Biochemist: The target is DNA-binding protein HU 1 from Chloroflexota: MANTLTKTDLIAKVAKDVEIKKDDASAIVGAVLDAIVEALKAGEKVTLTGFGTFEVRKTAARVGTNPRTKEKIQIPAGKRVSFSVGTQLREAVSGKGK

The starting minibinder is: SYYRIMAAFKRKKAILEKKFKEWEKFIMKNPDNIKELKRQARDFKNELNDVKDEFQEKLDDEGLDQEEFKDHINELHDMAEYMLIMIRILLAQ

The predicted pose of the binder on its target:
């Protein structure tokens, strides 16, 4: 289990880097995350140029077969959140190359 | 070019689709072998992600449209999700 930067750690880094109070950084970071959630709930994409795109994909209801009982099963419709990495973020992580 | 990249991708997609169909047969014949079913589902998802990363990079590098590619990737993700749902149903019995 490598070190994981938590939301709290990220907020502390933002507060330090921007030179603002931690409570203010917490409110701002929280508001950004909430705005992304609300947009996705409304079915909108969230594109952060240079970083990536959040979007929701709807999955259709379908019929499967229970492998043990051989009975038909109803699989309900669902949603899946996806994130597509933007080119700048990909290149920043992989180094100076293309 | 777009056509060459997508043709290569679709060949890889077809291999994954064949593996999914083999898994569908395997689970029907071996519903109690949960460990192997989980391993196969994990391997499928890992290969899917490798193919996705490879071809997304190729399309990105040439600034090419990705909408058709994303649709195909979503189809493969639906297969991976179906594998997990079936395993969960077996575990619930």
């Amino acid at each position: 289990m490598a070190n994981t930067l938590t939301k709290t750690d990220l907020i502390a880094k933002v507060a330090k880097d921007v030179e603002i109070k931690k409570d203010d950084a917490s409110a701002i970071v929280g508001a950004v995350l909430d705005a992304i959630v609300e947009a996705l709930k409304a079915g909108e994409k969230v594109t952060l140029t240079g970083f990536g795109t959040f979007e929701v994909r709807k999955t259709a209801a379908r019929v499967g077969t229970n492998p043990r009982t051989k009975e038909k099963i109803q699989i309900p419709a669902g949603k899946r959140v996806s994130f597509s990495v933007g080119t700048q973020l990909r290149e920043a992580v992989s180094g100076k190359g293309k | 070019s777009y056509y060459r990249i997508m043709a290569a991708f679709k060949r890889k997609k077809a291999i994954l689709e064949k593996k999914f169909k083999e898994w569908e047969k395997f689970i029907m014949k071996n519903p109690d072998n949960i460990k192997e079913l989980k391993r196969q589902a994990r391997d499928f998802k890992n290969e899917l992600n490798d193919v996705k990363d490879e071809f997304q990079e190729k399309l990105d590098d040439e600034g090419l449209d990705q909408e058709e590619f994303k649709d195909h990737i979503n189809e493969l993700h639906d297969m991976a999700e179906y594998m997990l749902i079936m395993i969960r149903i077996l575990l619930a019995q």

Structural biologist: Every structure and binding effect here is predicted rather than measured.

Biochemist: Would I regret ordering Y3K, I27V and K52Y together?

Structural biologist: No, predicted binding improves, and this becomes the working design. In the binder's second helix, Lys52 has no steady partner, whereas Tyr52 hydrogen-bonds to the target's Ser84 and Phe83 backbone. In the first helix, position 3 stays off the interface, and Val27 keeps isoleucine's contact with target Pro67. The tyrosine plausibly helps, but no swap is isolated.

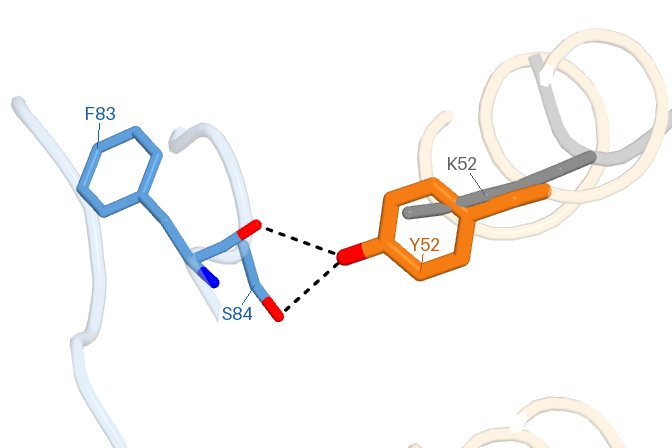
K52Y beside target Phe83 and Ser84, with the old side chain gray, the new one orange and target residues blue. Dashes in these pictures mark polar contacts in a single prediction; some don't hold up in repeat predictions, and the text doesn't count them.

Biochemist: Does N74D favour or disfavour complex formation?

Structural biologist: The prediction favours it, so it joins the working design. Asn74, in the binder's third helix, hydrogen-bonds to the target's Arg80 and Lys58 backbone. Aspartate instead forms salt bridges with target Arg57 and Arg80. It is nearly the same size, so the gain probably comes from placing negative charge between positive side chains.

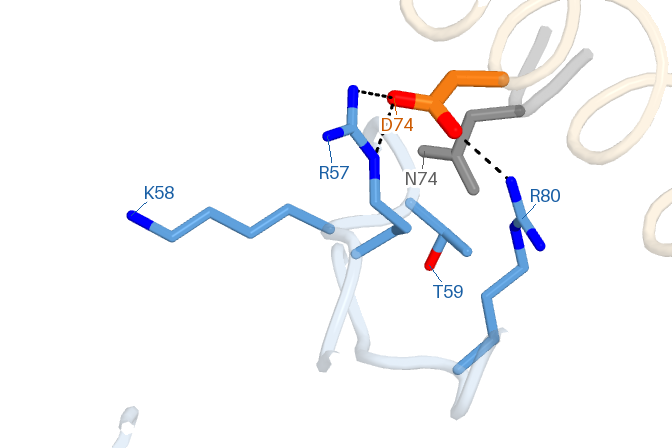
N74D with target Arg57, Lys58, Thr59 and Arg80.

Biochemist: Assess whether P31I, D61G and L90F damage binding.

Structural biologist: They do in the prediction, so we drop them. Binder Pro31, in a loop, and Leu90, in the third helix, both touch target Arg68 and make backbone hydrogen bonds to it. Ile31 and Phe90 rest against target Pro67, but those bonds vanish. Gly61 loses aspartate's faint contact with target Arg90 and may weaken the second helix. Any of these could contribute.

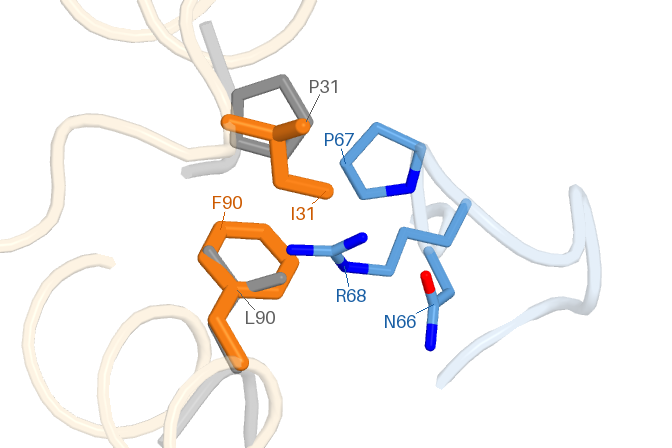
L90F and P31I near target Asn66, Pro67 and Arg68.

Biochemist: In your view, is D78Y a gain or a loss?

Structural biologist: A predicted loss, so Asp78 stays in the binder's third helix. It hydrogen-bonds to the target's Ala60 backbone. Tyrosine instead lies against target Thr59 and Arg62 and bonds to the latter's backbone, while binder Tyr82 loses touch with Arg62. The ring may gain its contacts at a neighbour's expense, and it removes a charge suited to this basic surface.

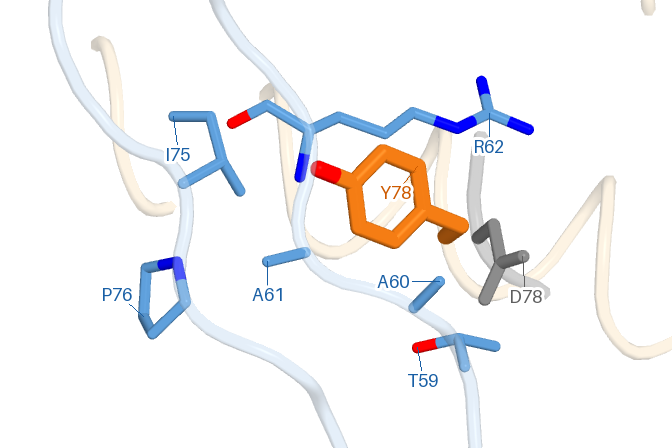
D78Y among target Thr59, Ala60 and Arg62.

Biochemist: Claim: Q56H binds better than the working design. Agree or disagree?

Structural biologist: Disagree; predicted binding is about equal, and we keep glutamine. In the binder's second helix, Gln56 hydrogen-bonds to target Arg90, while histidine bonds to the target's Val85 backbone. It looks like an even trade.

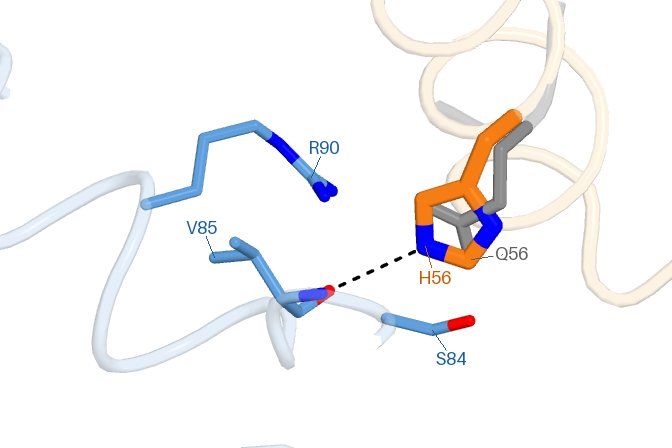
Q56H with target Ser84, Val85 and Arg90.

Biochemist: Do K70F, D74A and Y82S help or hurt?

Structural biologist: They hurt predicted binding badly and are discarded. The mutant has no reliable docked position, so I can only describe what the third helix gives up. Binder Lys70 pairs with target Glu55, Asp74 with target Arg57 and Arg80, and Tyr82 covers target Arg62, Gly64 and Ile75. Losing both charges and a broad ring at once may be too much.

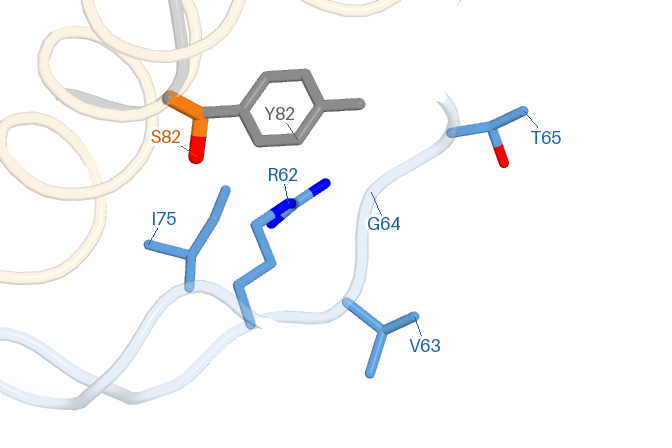
Y82S, laid onto the earlier design's pose, near target Arg62, Gly64 and Ile75.

Biochemist: Would I regret ordering Q56H with H77Y and M86I?

Structural biologist: No, expected binding improves, and all three enter the working design. Binder His56 now rests on target Ser84, replacing glutamine's bond to Arg90. In the third helix, Tyr77 keeps histidine's packing against target Arg80 without its hydrogen bond. Ile86 touches target Pro67, whereas methionine also reaches Ile73. These contacts don't explain the gain. Q56H alone is neutral, which points to the other swaps or the combination.

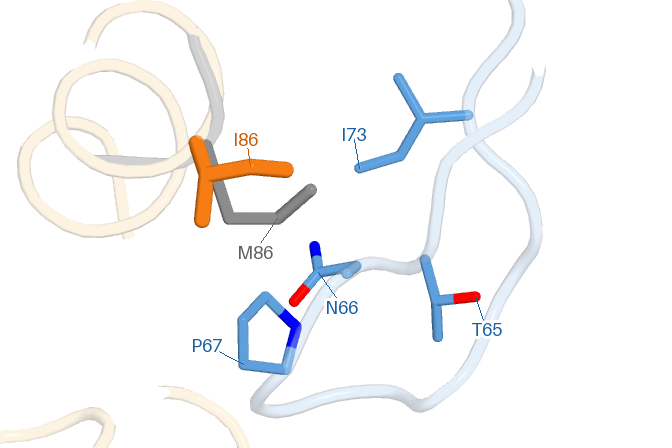
M86I near target Pro67 and Ile73.

Biochemist: Is the complex favoured or disfavoured by V27S, K70Y and D74W?

Structural biologist: Strongly disfavoured in the model, so the working design stands. Binder Ser27 still touches target Pro67, as valine does. Tyr70 only grazes the target, losing lysine's salt bridge to Glu55. Trp74 lies against target Arg57 and Ser82 but cannot replace aspartate's salt bridges. Aromatic bulk seems a poor substitute for charge pairing here.

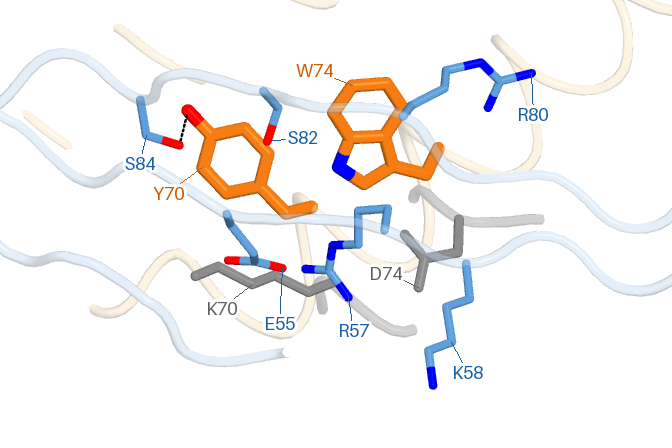
D74W and K70Y with target Glu55, Arg57, Arg80 and Ser82.

Biochemist: Assess whether E57Q, Y77E and Y82F harm binding.

Structural biologist: Predicted binding suffers severely, so none is kept. In the binder's second helix, Gln57 still touches target Arg90 but loses glutamate's salt bridge. Glu77 replaces the ring against target Arg80 without forming a salt bridge. Phe82 preserves tyrosine's packing but, lacking the hydroxyl, loses a hydrogen bond to the target's Thr65 backbone. The blame can't be divided.

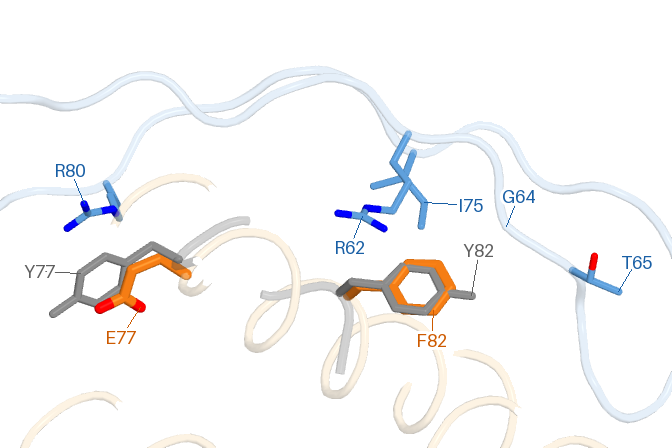
Y82F and Y77E with target Arg62, Gly64, Thr65, Ile75 and Arg80.

Biochemist: Do you see a gain or a loss from E57D, E67Q and M79E?

Structural biologist: A computed loss, so we leave them out. Binder Asp57 retains the salt bridge to target Arg90, and position 79 only brushes target Arg62 either way. The clearest change is in the third helix, where Glu67 pairs with target Lys45 and Arg57 but neutral glutamine finds no steady partner. That is my suspect, though it isn't isolated.

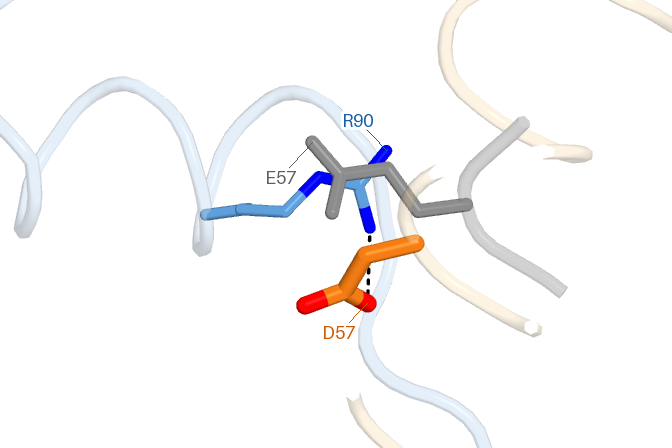
E57D beside target Arg90.

Biochemist: Claim: Y82R is the better binder. Do you agree?

Structural biologist: No, it is predicted to bind far worse, and tyrosine stays. Binder Tyr82 spreads over target Arg62, Gly64 and Ile75 and bonds to the Thr65 backbone. Arginine merely skims Arg62 and Ile75, and a new salt bridge from binder Asp78 to target Arg62 doesn't compensate. Glycine leaves room for a flat ring, so I infer this patch suits one better than a flexible, positive chain.

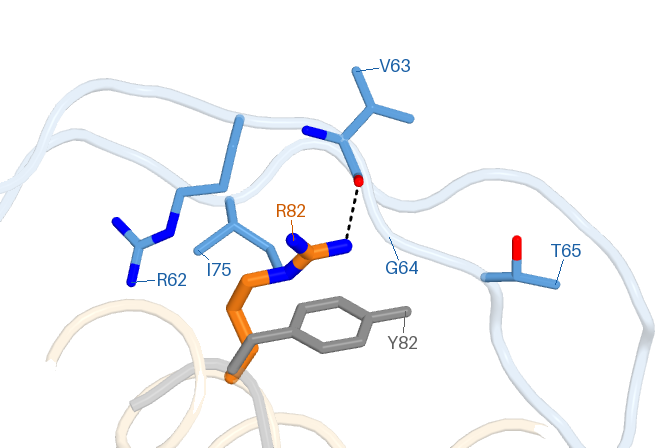
Y82R with target Arg62, Gly64, Thr65 and Ile75.

Biochemist: Does D74T help or hurt?

Structural biologist: It hurts greatly in the prediction, so aspartate remains. Binder Thr74 touches target Thr59 and hydrogen-bonds to Arg80, but the salt bridges to Arg57 and Arg80 disappear. Binder Asp78 also loses its bond to target Ala60. This lone swap suggests that a neutral hydrogen bond cannot replace the charge.

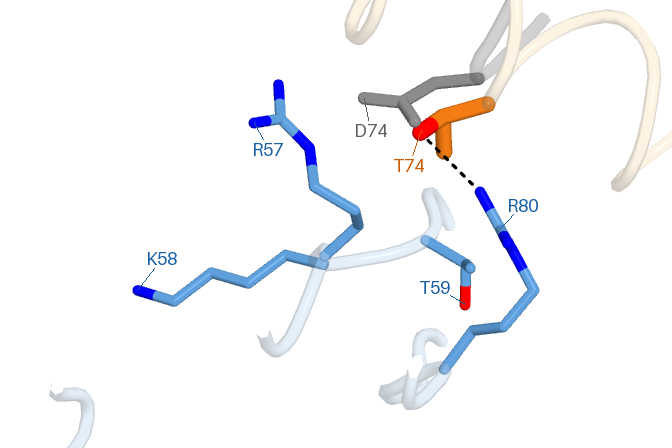
D74T with target Arg57, Thr59 and Arg80.

Biochemist: Would I regret ordering I73S, D74N and I89F?

Structural biologist: Probably; modelled binding gets much worse, and we reject them. In the binder's third helix, Ser73 loses isoleucine's marginal contact with target Arg80, while Phe89 keeps isoleucine's contact with target Ile73. Asn74 trades the salt bridges for hydrogen bonds to the target's Arg80 and Lys58 backbone. Reversing the earlier gain likely contributes, though the other swaps may add to the damage.

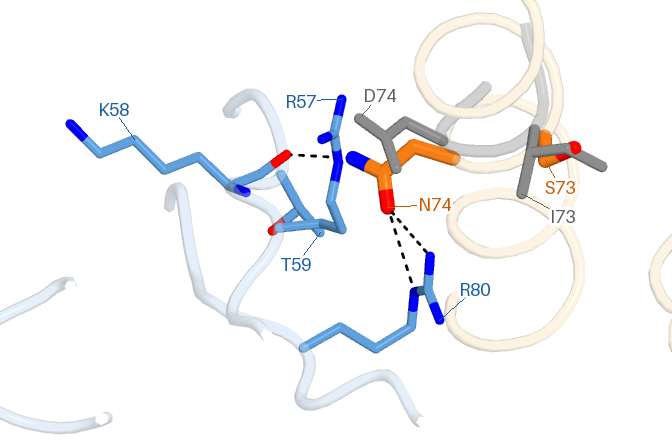
D74N and I73S near target Arg57, Lys58 and Arg80.

Biochemist: Do E62D, D74Y and Y77Q favour or disfavour the complex?

Structural biologist: They are predicted to disfavour it heavily, so nothing carries forward. Binder position 62 has no steady contact either way. Tyr74 leans on target Arg57 without aspartate's salt bridges, and Gln77 abandons tyrosine's packing on target Arg80. Binder Asp78 and Glu81 pick up salt bridges to those arginines, apparently without making up the loss.

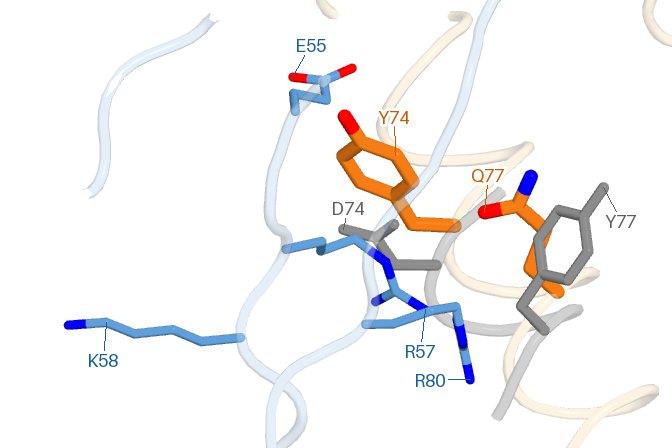
D74Y and Y77Q with target Arg57 and Arg80.

Biochemist: Assess whether E67D, K70R and L90E damage binding.

Structural biologist: They do; expected binding falls, and the working design holds. Binder Asp67, perhaps too short, loses glutamate's salt bridges to target Lys45 and Arg57. Arg70 keeps lysine's pairing with target Glu55 and bonds to Ser82, but sits near the like charges of Arg57 and Arg80. Glu90 gains a salt bridge to target Arg68 while losing leucine's packing and backbone bond there. Matching charge alone seems insufficient.

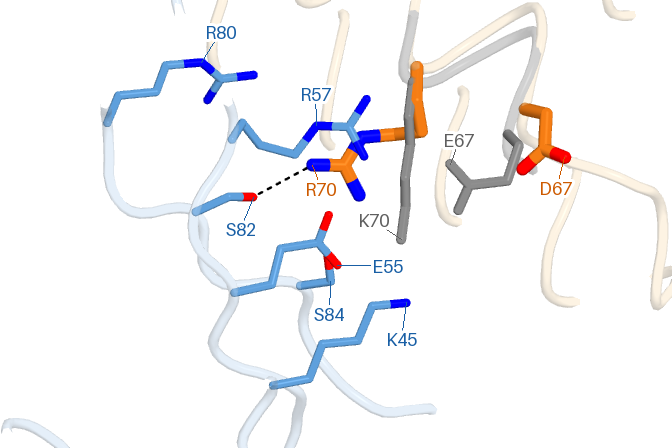
K70R and E67D with target Lys45, Glu55, Arg57, Arg80 and Ser82.

Biochemist: Are D32A, K70N and I85M a gain or a loss?

Structural biologist: A predicted loss, so they are set aside. In the binder's loop, Ala32 forfeits aspartate's salt bridge to target Arg68. Asn70 loses lysine's to target Glu55, and nearby binder Glu67 and Asp71 lose theirs too. Met85 touches target Ile75 just as isoleucine does. The thinner charge network is the likely cause.

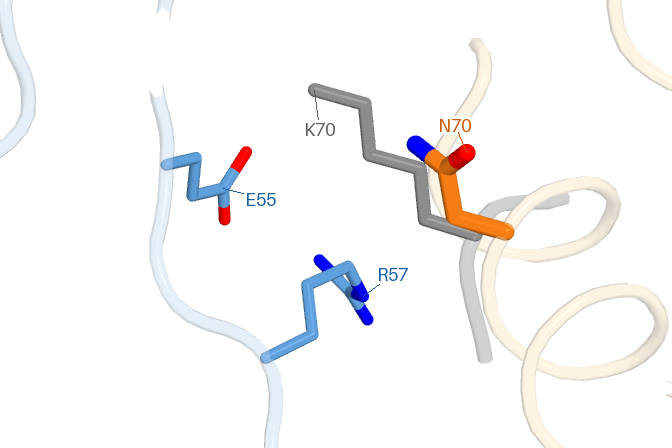
K70N beside target Glu55 and Arg57.

Biochemist: Claim: D61E improves on the working design. Agree or disagree?

Structural biologist: Disagree; computed binding is about equal, so aspartate stays. Binder Asp61 pairs with target Arg90 and touches Lys98, while glutamate makes no steady contact. Perhaps the loss costs little because binder Glu57 and Asp60 also engage Arg90.

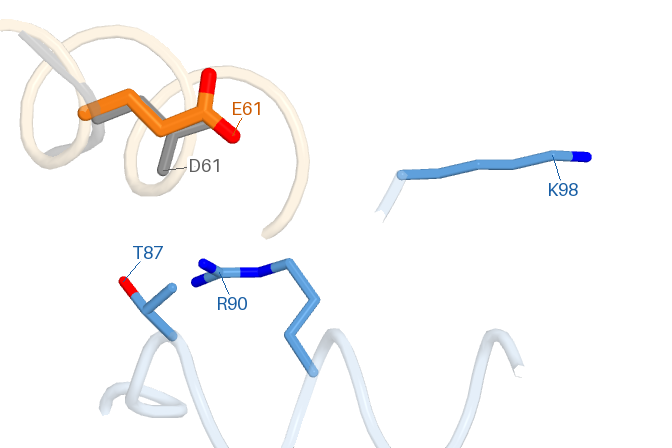
D61E near target Thr87, Arg90 and Lys98.

Biochemist: Which design comes out best overall?

Structural biologist: The one carrying Y3K, I27V, K52Y, Q56H, N74D, H77Y and M86I, predicted to bind far better than the start, with a confidently modelled interface: SYKRIMAAFKRKKAILEKKFKEWEKFVMKNPDNIKELKRQARDFKNELNDVYDEFHEKLDDEGLDQEEFKDHIDELYDMAEYMLIIIRILLAQ

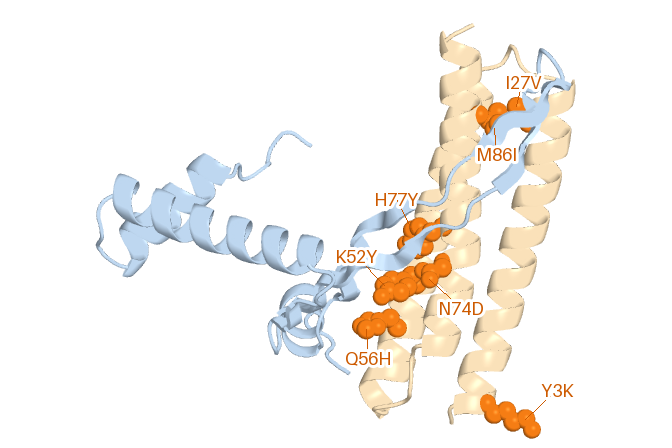
The whole final complex, with the target pale blue, the binder pale orange and side chains that differ from the start as orange spheres.

Biochemist: What does this target want from a binder?

Structural biologist: The predictions favour well-placed acids beside flat rings, mostly on the third helix. Single swaps support binder Asp74 between target Arg57 and Arg80, Tyr82 over target Arg62, Gly64 and Ile75, and Asp78 at the target's Ala60 backbone.

Evidence from grouped swaps is less certain. It favours binder Glu67 reaching target Lys45 and Arg57, Lys70 facing target Glu55, Tyr77 on target Arg80, Tyr52 at target Ser84, and acids toward target Arg68 and Arg90. Nonpolar binder residues 27, 28, 31, 85, 86, 89 and 90 cover the target's Pro67, Ile73 and Ile75 in the model.

The predictions argue against neutral residues at binder position 74, arginine at 82 and tyrosine at 78, and more tentatively against shortening Glu67 or disturbing the backbone bonds to target Arg68.